# Fitting a helical minibinder around a methionine

A methionine projects from a short helix of the target, a cyclophilin-like domain-containing protein from Weissella. Leucine, tryptophan and phenylalanine side chains lie nearby, forming a hydrophobic patch edged with lysines. The binder is a 70-residue miniprotein with three helices. Every structure and every statement about binding here comes from computation, not from experiment.

Target sequence: MAINSVTFGEQTLTITINGLDKMWSFKSNLVILYTHIAGATLDNEALAEPKGMKWPGLRVPGKYAGTFILEGEKTFYNAEIGGSDVIVVQLHDEEYVRLVLSVDDGVDIVNTINQHVM

Starting binder sequence: SLRERYRRELLRLRAYFRESARRYPGNPDYREAAAKVQLVLRRVGRIAEEYLRGFIDAALDFIRDLEAAQ

Predicted structure:
């Protein structure tokens, strides 16, 4: 099972965090209205470690899970280096300004998200 | 207090994961979950209460997944 599963509802995108990653990320799922999504991209380079980022949870080498705070903005990560595709979902009117997630079949997921946003 | 309630819930979660690790030694997730609960317990006074609630809910959901697979 992929570490994140993506479900497309009529009005909402649901991200389900699978397995032990729920405990590393402090979340079981995220439910986002499509009207709160600005867009999605496939970005396998998104896991560069920014300087100055605050990390309220624990860091595990090679894994990014949980809430990151940089310049007062929150990003939710649940992604791994060297595995599945990494996607970035940009948000507005949400606690998080973006999601950074490892998913299977990231091209299809990104295209589907963007079709629902338009 | 709410933080004292969460601390008690975290202690019960740690006990559950430690016992489950003894019962099911072939699944390293139980030992890893117990270790994570311990790290959160050590920080229970410093983690904001909404994150503590989120962690507890996530751990309970993970338990449901594990038990469904048994």
């Amino acid at each position: 099972m992929a570490i994140n599963s993506v479900t497309f509802g009529e009005q909402t995108l649901t991200i389900t965090i699978n397995g032990l990653d729920k405990m590393w990320s402090f979340k079981s799922n995220l439910v986002i209205l499509y009207t709160h999504i600005a867009g999605a991209t496939l970005d396998n380079e998104a896991l560069a470690e920014p300087k100055g980022m605050k990390w309220p949870g624990l860091r595990v080498p090679g894994k990014y899970a949980g809430t990151f705070i940089l310049e007062g903005e929150k990003t939710f990560y649940n992604a791994e280096i060297g595995g599945s595709d990494v996607i970035v979902v940009q948000l507005h009117d949400e606690e998080y300004v973006r999601l950074v997630l490892s998913v299977d079949d990231g091209v299809d997921i990104v295209n589907t998200i963007n079709q629902h946003v338009m | 207090s709410l933080r004292e309630r969460y601390r008690r819930e975290l202690l019960r979660l740690r006990a559950y994961f430690r016992e489950s690790a003894r019962r099911y030694p072939g699944n390293p997730d139980y030992r890893e979950a117990a270790a994570k609960v311990q790290l959160v317990l050590r920080r229970v006074g410093r983690i904001a209460e909404e994150y503590l609630r989120g962690f507890i809910d996530a751990a309970l959901d993970f338990i449901r997944d594990l038990e469904a697979a048994q």

The methionine is target Met23, and in the starting complex the binder surrounds it with Phe17 from helix 1, Ala33 and Lys36 from helix 2, and Phe55, Ala59 and Phe62 from helix 3. Each mutant is made from, and compared with, the best design so far, called the incumbent.

## The flank near target Phe26

The double mutation L39G/Y51D raises predicted affinity sharply. Binder Leu39, on helix 2, rests against target Leu58, whereas glycine makes no lasting contact. On helix 3, Tyr51 lies against target Pro56 and hydrogen-bonds to Lys74; the shorter aspartate meets target Phe26 instead. These contacts do not readily explain so large a gain, and neither mutation can be credited alone. Both are carried forward in the new incumbent.

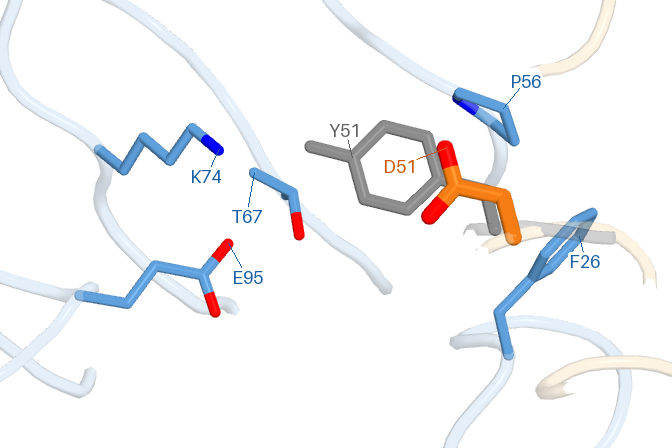
Y51D with target Phe26, Pro56, Thr67, Lys74 and Glu95, showing the old side chain in gray, the new one in orange and target residues in blue. In every panel, a dashed line is a polar contact in that particular model; the text follows the consensus of the predictions, so the two can differ.

With D51V, predicted affinity falls steeply. Aspartate touches target Phe26, but the valine mutant cannot be placed reliably on the target. Valine might seem a natural partner for an aromatic ring, yet it removes a charge and branches at the β-carbon, which helices accommodate poorly. Either effect could be responsible. Asp51 stays.

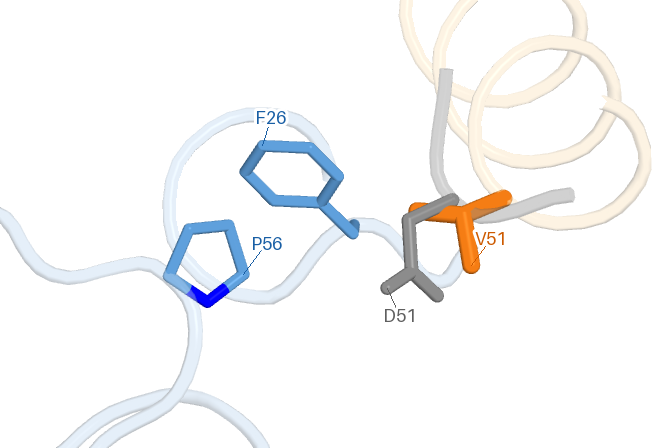
D51V beside target Phe26 and Pro56.

## The walls around target Met23

Predicted affinity is higher for F62V. The binder's phenylalanine covers target Gly19, Leu20 and Met23, while valine meets Leu20, Lys22 and Met23. The gain comes even though binder Ala58 loses touch with target Lys27 and binder Asp61 gives up its salt bridge to Lys22. A compact side chain probably lets helix 3 sit more comfortably against the target helix. This mutant becomes the incumbent.

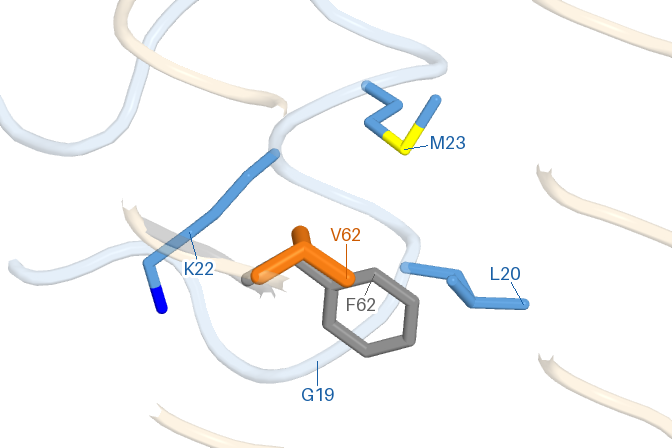
F62V with target Gly19, Leu20, Lys22 and Met23.

The mutation F55I leaves predicted affinity far lower. Binder Phe55 spans target Met23 and Phe26, and with isoleucine no dependable complex emerges. Both residues are hydrophobic, so the reach and flat face of the ring are probably what matter. The incumbent keeps Phe55.

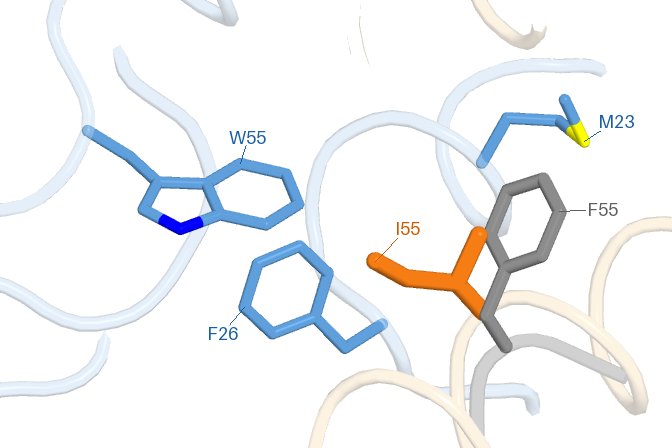
F55I among target Met23, Phe26 and Trp55.

On helix 2, K36I raises predicted affinity. In the incumbent, the lysine leans on target Trp24; isoleucine touches both Trp24 and Met23. Elsewhere, binder Glu32 gains a hydrogen bond to Trp24, and Ile47, in a binder loop, comes against target Phe26. A wholly nonpolar side chain appears to suit this greasy surface better than one ending in a charge. Ile36 joins the incumbent.

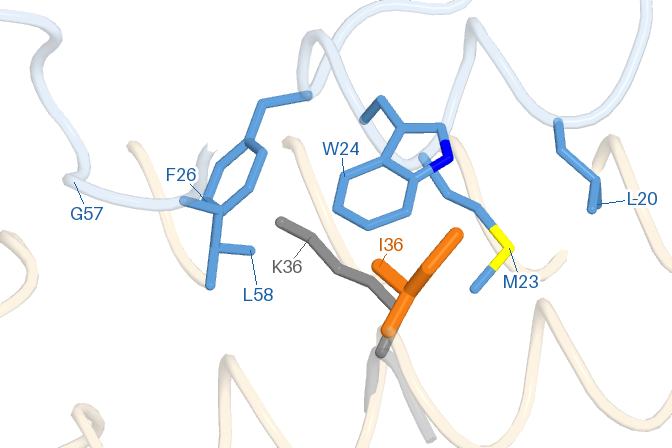
K36I with target Leu20, Met23, Trp24, Phe26 and Leu58.

## The rim along the target loops

Predicted affinity drops sharply with G54Y, which is not kept. Binder Gly54, on helix 3, only grazes target Phe26, and tyrosine does little more than brush Phe26 and Lys27. Binder Val40 also picks up target Leu58. The contacts leave the loss unexplained, although a large ring may be hard to fit where there was no side chain.

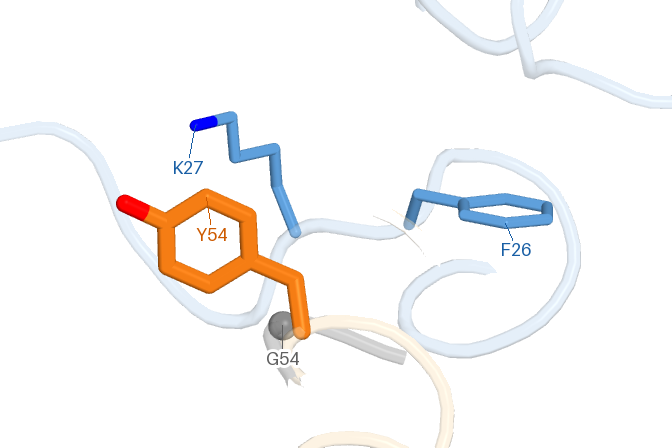
G54Y near target Phe26 and Lys27.

The D57Q mutant has about the same predicted affinity as the incumbent. Aspartate and glutamine alike make only glancing contact with target Ser28, which suggests that the charge at this helix 3 position contributes little. Asp57 is retained.

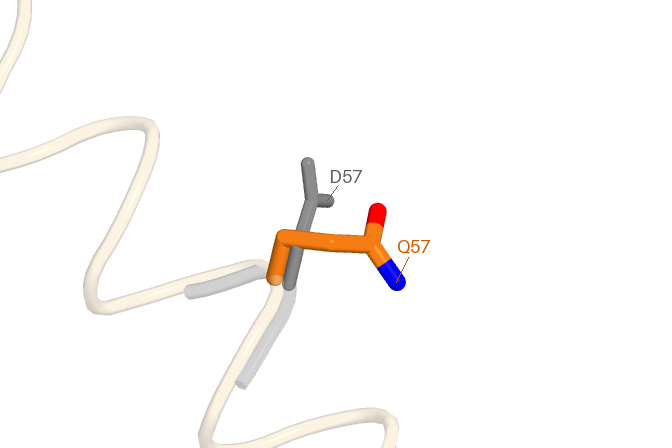
D57Q, with no target residue close enough to be drawn.

Predicted affinity holds steady with V40P. Valine on helix 2 contacts target Phe26, and proline reaches both Phe26 and Leu58. Binder Ile36 gains target Leu20, but binder Ile47 and Asp51 part from target Pro56 and Phe26, respectively. The gains and losses may cancel, despite proline's tendency to disturb helices. Val40 stays.

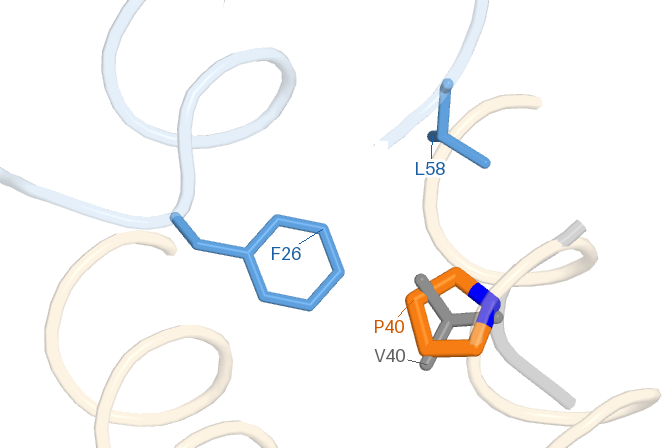
V40P beside target Phe26 and Leu58.

## The face of the target helix

For V62I, predicted affinity is much lower. Binder Val62 now sits against target Lys22 and Met23. Isoleucine keeps these neighbors and extends to Gly19 and Leu20, while the salt bridge from binder Asp65 to target Lys22 disappears. More contact is not necessarily a better fit: phenylalanine and isoleucine both reach Gly19, and both fare worse than valine, suggesting that room here is limited. Val62 remains.

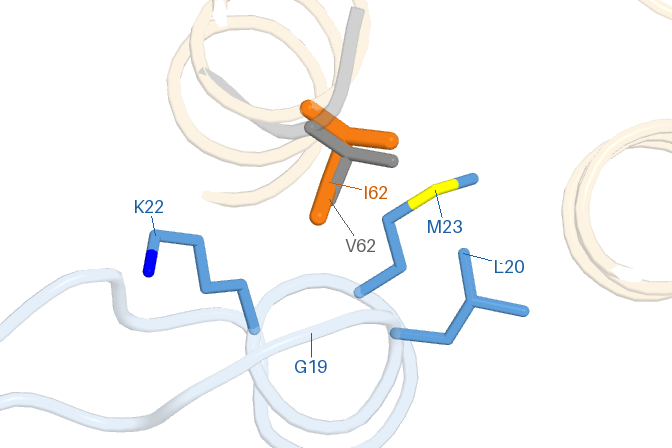
V62I against target Gly19, Leu20, Lys22 and Met23.

The mutation I36E lowers predicted affinity. Glutamate still touches target Met23 and Trp24, but the interactions that arrived with isoleucine are lost: binder Glu32 no longer hydrogen-bonds to Trp24, and binder Ile47 leaves target Phe26. Since both lysine and glutamate trail isoleucine, the position seems to prefer a nonpolar group to a charge of either sign. Ile36 is kept.

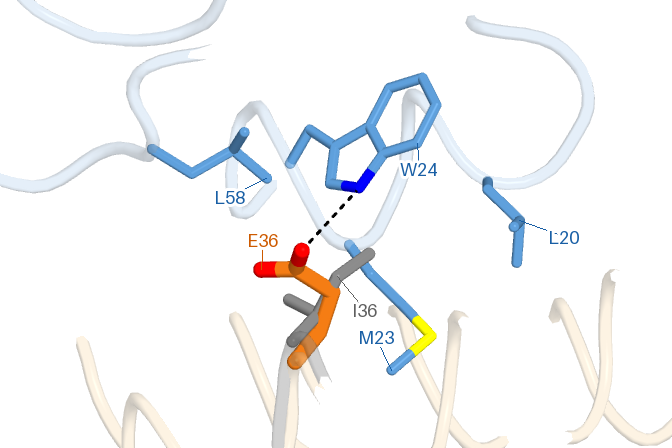
I36E with target Leu20, Met23, Trp24 and Leu58.

## The edge near target Pro56 and Leu58

R43L leaves predicted affinity essentially unchanged. The arginine, on binder helix 2, lies against target Leu58, whereas the shorter leucine just skims Trp55 and Leu58. Hydrophobicity presumably earns little when the side chain buries so little surface. The incumbent retains Arg43.

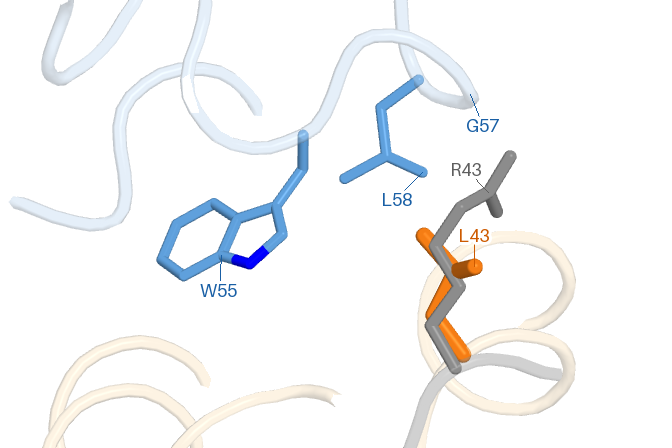
R43L near target Trp55, Gly57 and Leu58.

With D51E, there is no appreciable change in predicted affinity. Binder Asp51 now touches target Phe26 and Pro56; glutamate keeps Phe26 and brings its negative charge near that of target Glu95. Tolerance of either acid, set beside the loss with valine, suggests that polarity or charge matters more here than exact length. Asp51 stays.

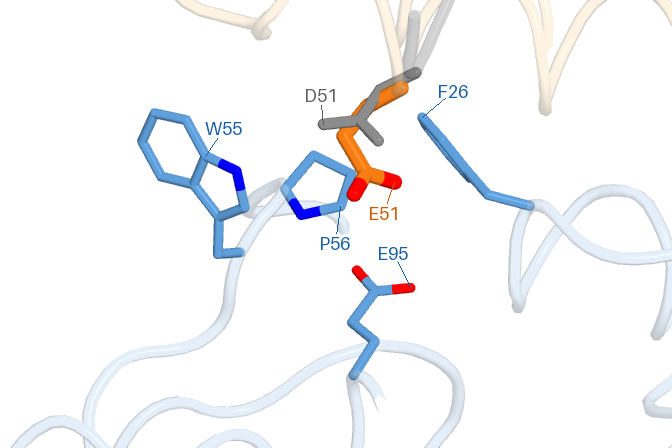
D51E with target Phe26, Trp55, Pro56 and Glu95.

## Target Met23 and its neighbor Lys22

Predicted affinity falls a long way with A59L. Alanine and leucine at this helix 3 position both contact target Met23, so no change of partner accounts for the loss. Crowding is the likely cause: a methyl group leaves space for the methionine, and a leucine competes for it. Ala59 is retained.

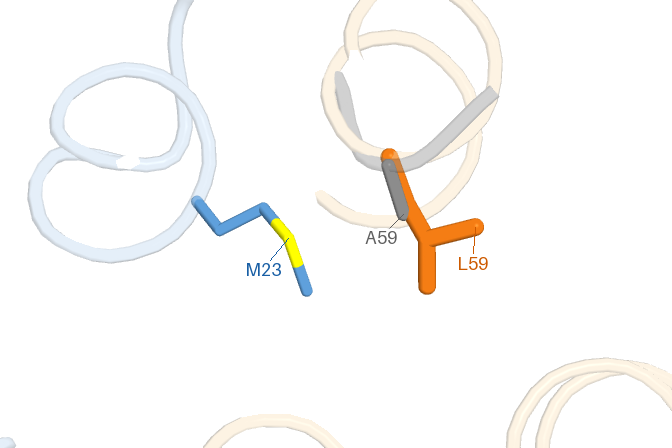
A59L against target Met23.

The double mutant A59L/D65N has far lower predicted affinity. In the incumbent, Ala59 meets target Met23 and Asp65 forms a salt bridge with target Lys22; the mutant has no well-defined binding position. Neutral asparagine cannot form that ion pair, but A59L is already very costly alone, so the effect of D65N is unknown. Neither is kept.

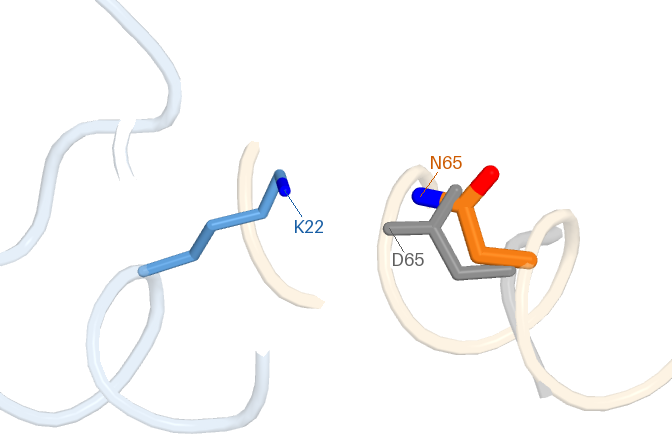
D65N near target Lys22, with the mutant laid onto the earlier design's pose.

Under F17L/D61P, predicted affinity drops heavily. Binder Phe17 reaches target Met23 from helix 1, while leucine finds no persistent partner. Binder Asp61 contacts target Lys22 and hydrogen-bonds to Ser28; proline keeps only the Lys22 contact, and the binder's Asp65 salt bridge is also lost. An opened pocket, a distorted helix 3 or both could be at fault. The incumbent stands.

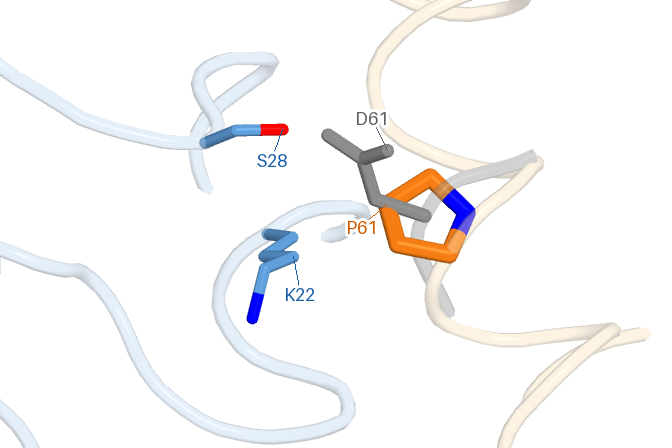
D61P beside target Lys22 and Ser28.

## Helix 2 and the hydrophobic patch

A33R/V40L sends predicted affinity far down and is set aside. Binder Ala33 and Val40 touch target Met23 and Phe26, respectively, but the mutant's placement is too uncertain to assign contacts. A long, charged arginine beside the methionine is a plausible cause, although the leucine's share cannot be separated.

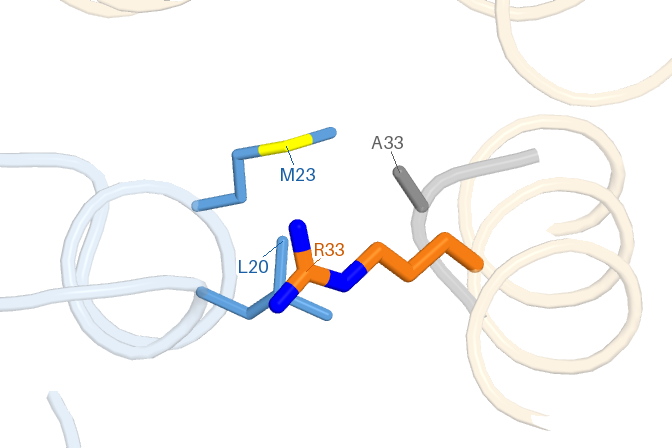
A33R with target Leu20 and Met23, the mutant superimposed on the earlier design's pose.

Predicted affinity is much lower for I36F/F55V. In the incumbent, Ile36 bridges target Met23 and Trp24, and Phe55 bridges Met23 and Phe26; the mutant yields no convincing complex. Loss of the ring at position 55 could suffice, as F55I suggests, so this mutant says little about phenylalanine at position 36. Neither mutation is carried forward.

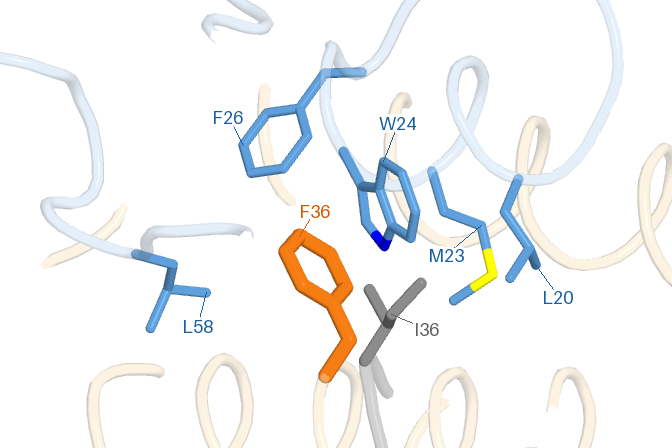
I36F among target Leu20, Met23, Trp24, Phe26 and Leu58.

The single mutation A33E causes a large fall in predicted affinity. Alanine sits directly against target Met23, and with glutamate the binder has no reliable bound arrangement. The position probably lacks room for a larger group, or access to water for a charged one, which would also fit the A33R/V40L result. Ala33 stays.

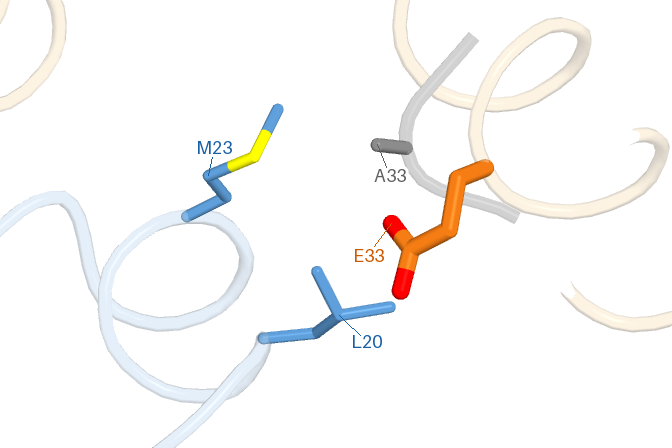
A33E near target Leu20 and Met23, with the mutant laid onto the earlier design's pose.

With F17Y/E32K, predicted affinity falls sharply. Binder Phe17 contacts target Met23, while binder Glu32 rests on target Leu20 and hydrogen-bonds to Trp24; how the mutant would sit is unresolved. Tyrosine adds a hydroxyl near a nonpolar pocket, and lysine reverses a charge and removes a hydrogen-bond acceptor. Either could do the damage, and neither is kept.

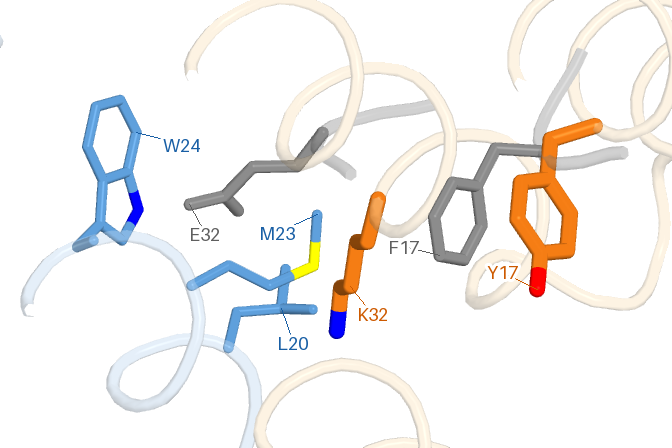
F17Y/E32K with target Leu20, Met23 and Trp24, the mutant superimposed on the earlier design's pose.

## The interface as a whole

The best design of the series carries K36I/L39G/Y51D/F62V. Its predicted affinity is far higher than that of the starting binder, and its interface is modelled with confidence.

Final binder sequence: SLRERYRRELLRLRAYFRESARRYPGNPDYREAAAIVQGVLRRVGRIAEEDLRGFIDAALDVIRDLEAAQ

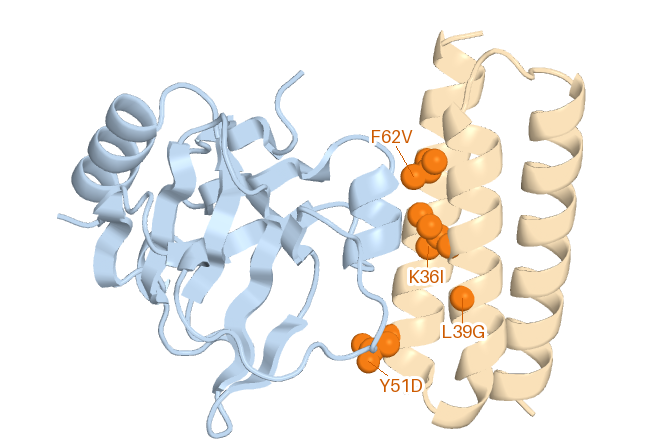
The whole final complex, with the target in pale blue, the binder in pale orange and side chains that differ from the start as orange spheres.

The predictions favor a closely fitted, nonpolar pocket around target Met23. On the binder, this means small alanines at positions 33 and 59, a compact valine at 62, an aliphatic isoleucine at 36 that also meets target Trp24, and an aromatic ring at 55 that reaches target Phe26. Binder Phe17 completes the pocket, though it is never mutated alone.

Around the pocket, the predictions favor an acidic residue at binder position 51 and glycine over tyrosine at 54. Binder Glu32, Asp61 and Asp65 make polar links to target Trp24, Ser28 and Lys22, respectively, and appear worth preserving, although their separate contributions are untested. Binder positions 40, 43 and 57 tolerate the single mutations tried. The changes to avoid are added bulk at 54, 59 or 62, charge at 33 or 36, valine at 51, and loss of the ring at 55.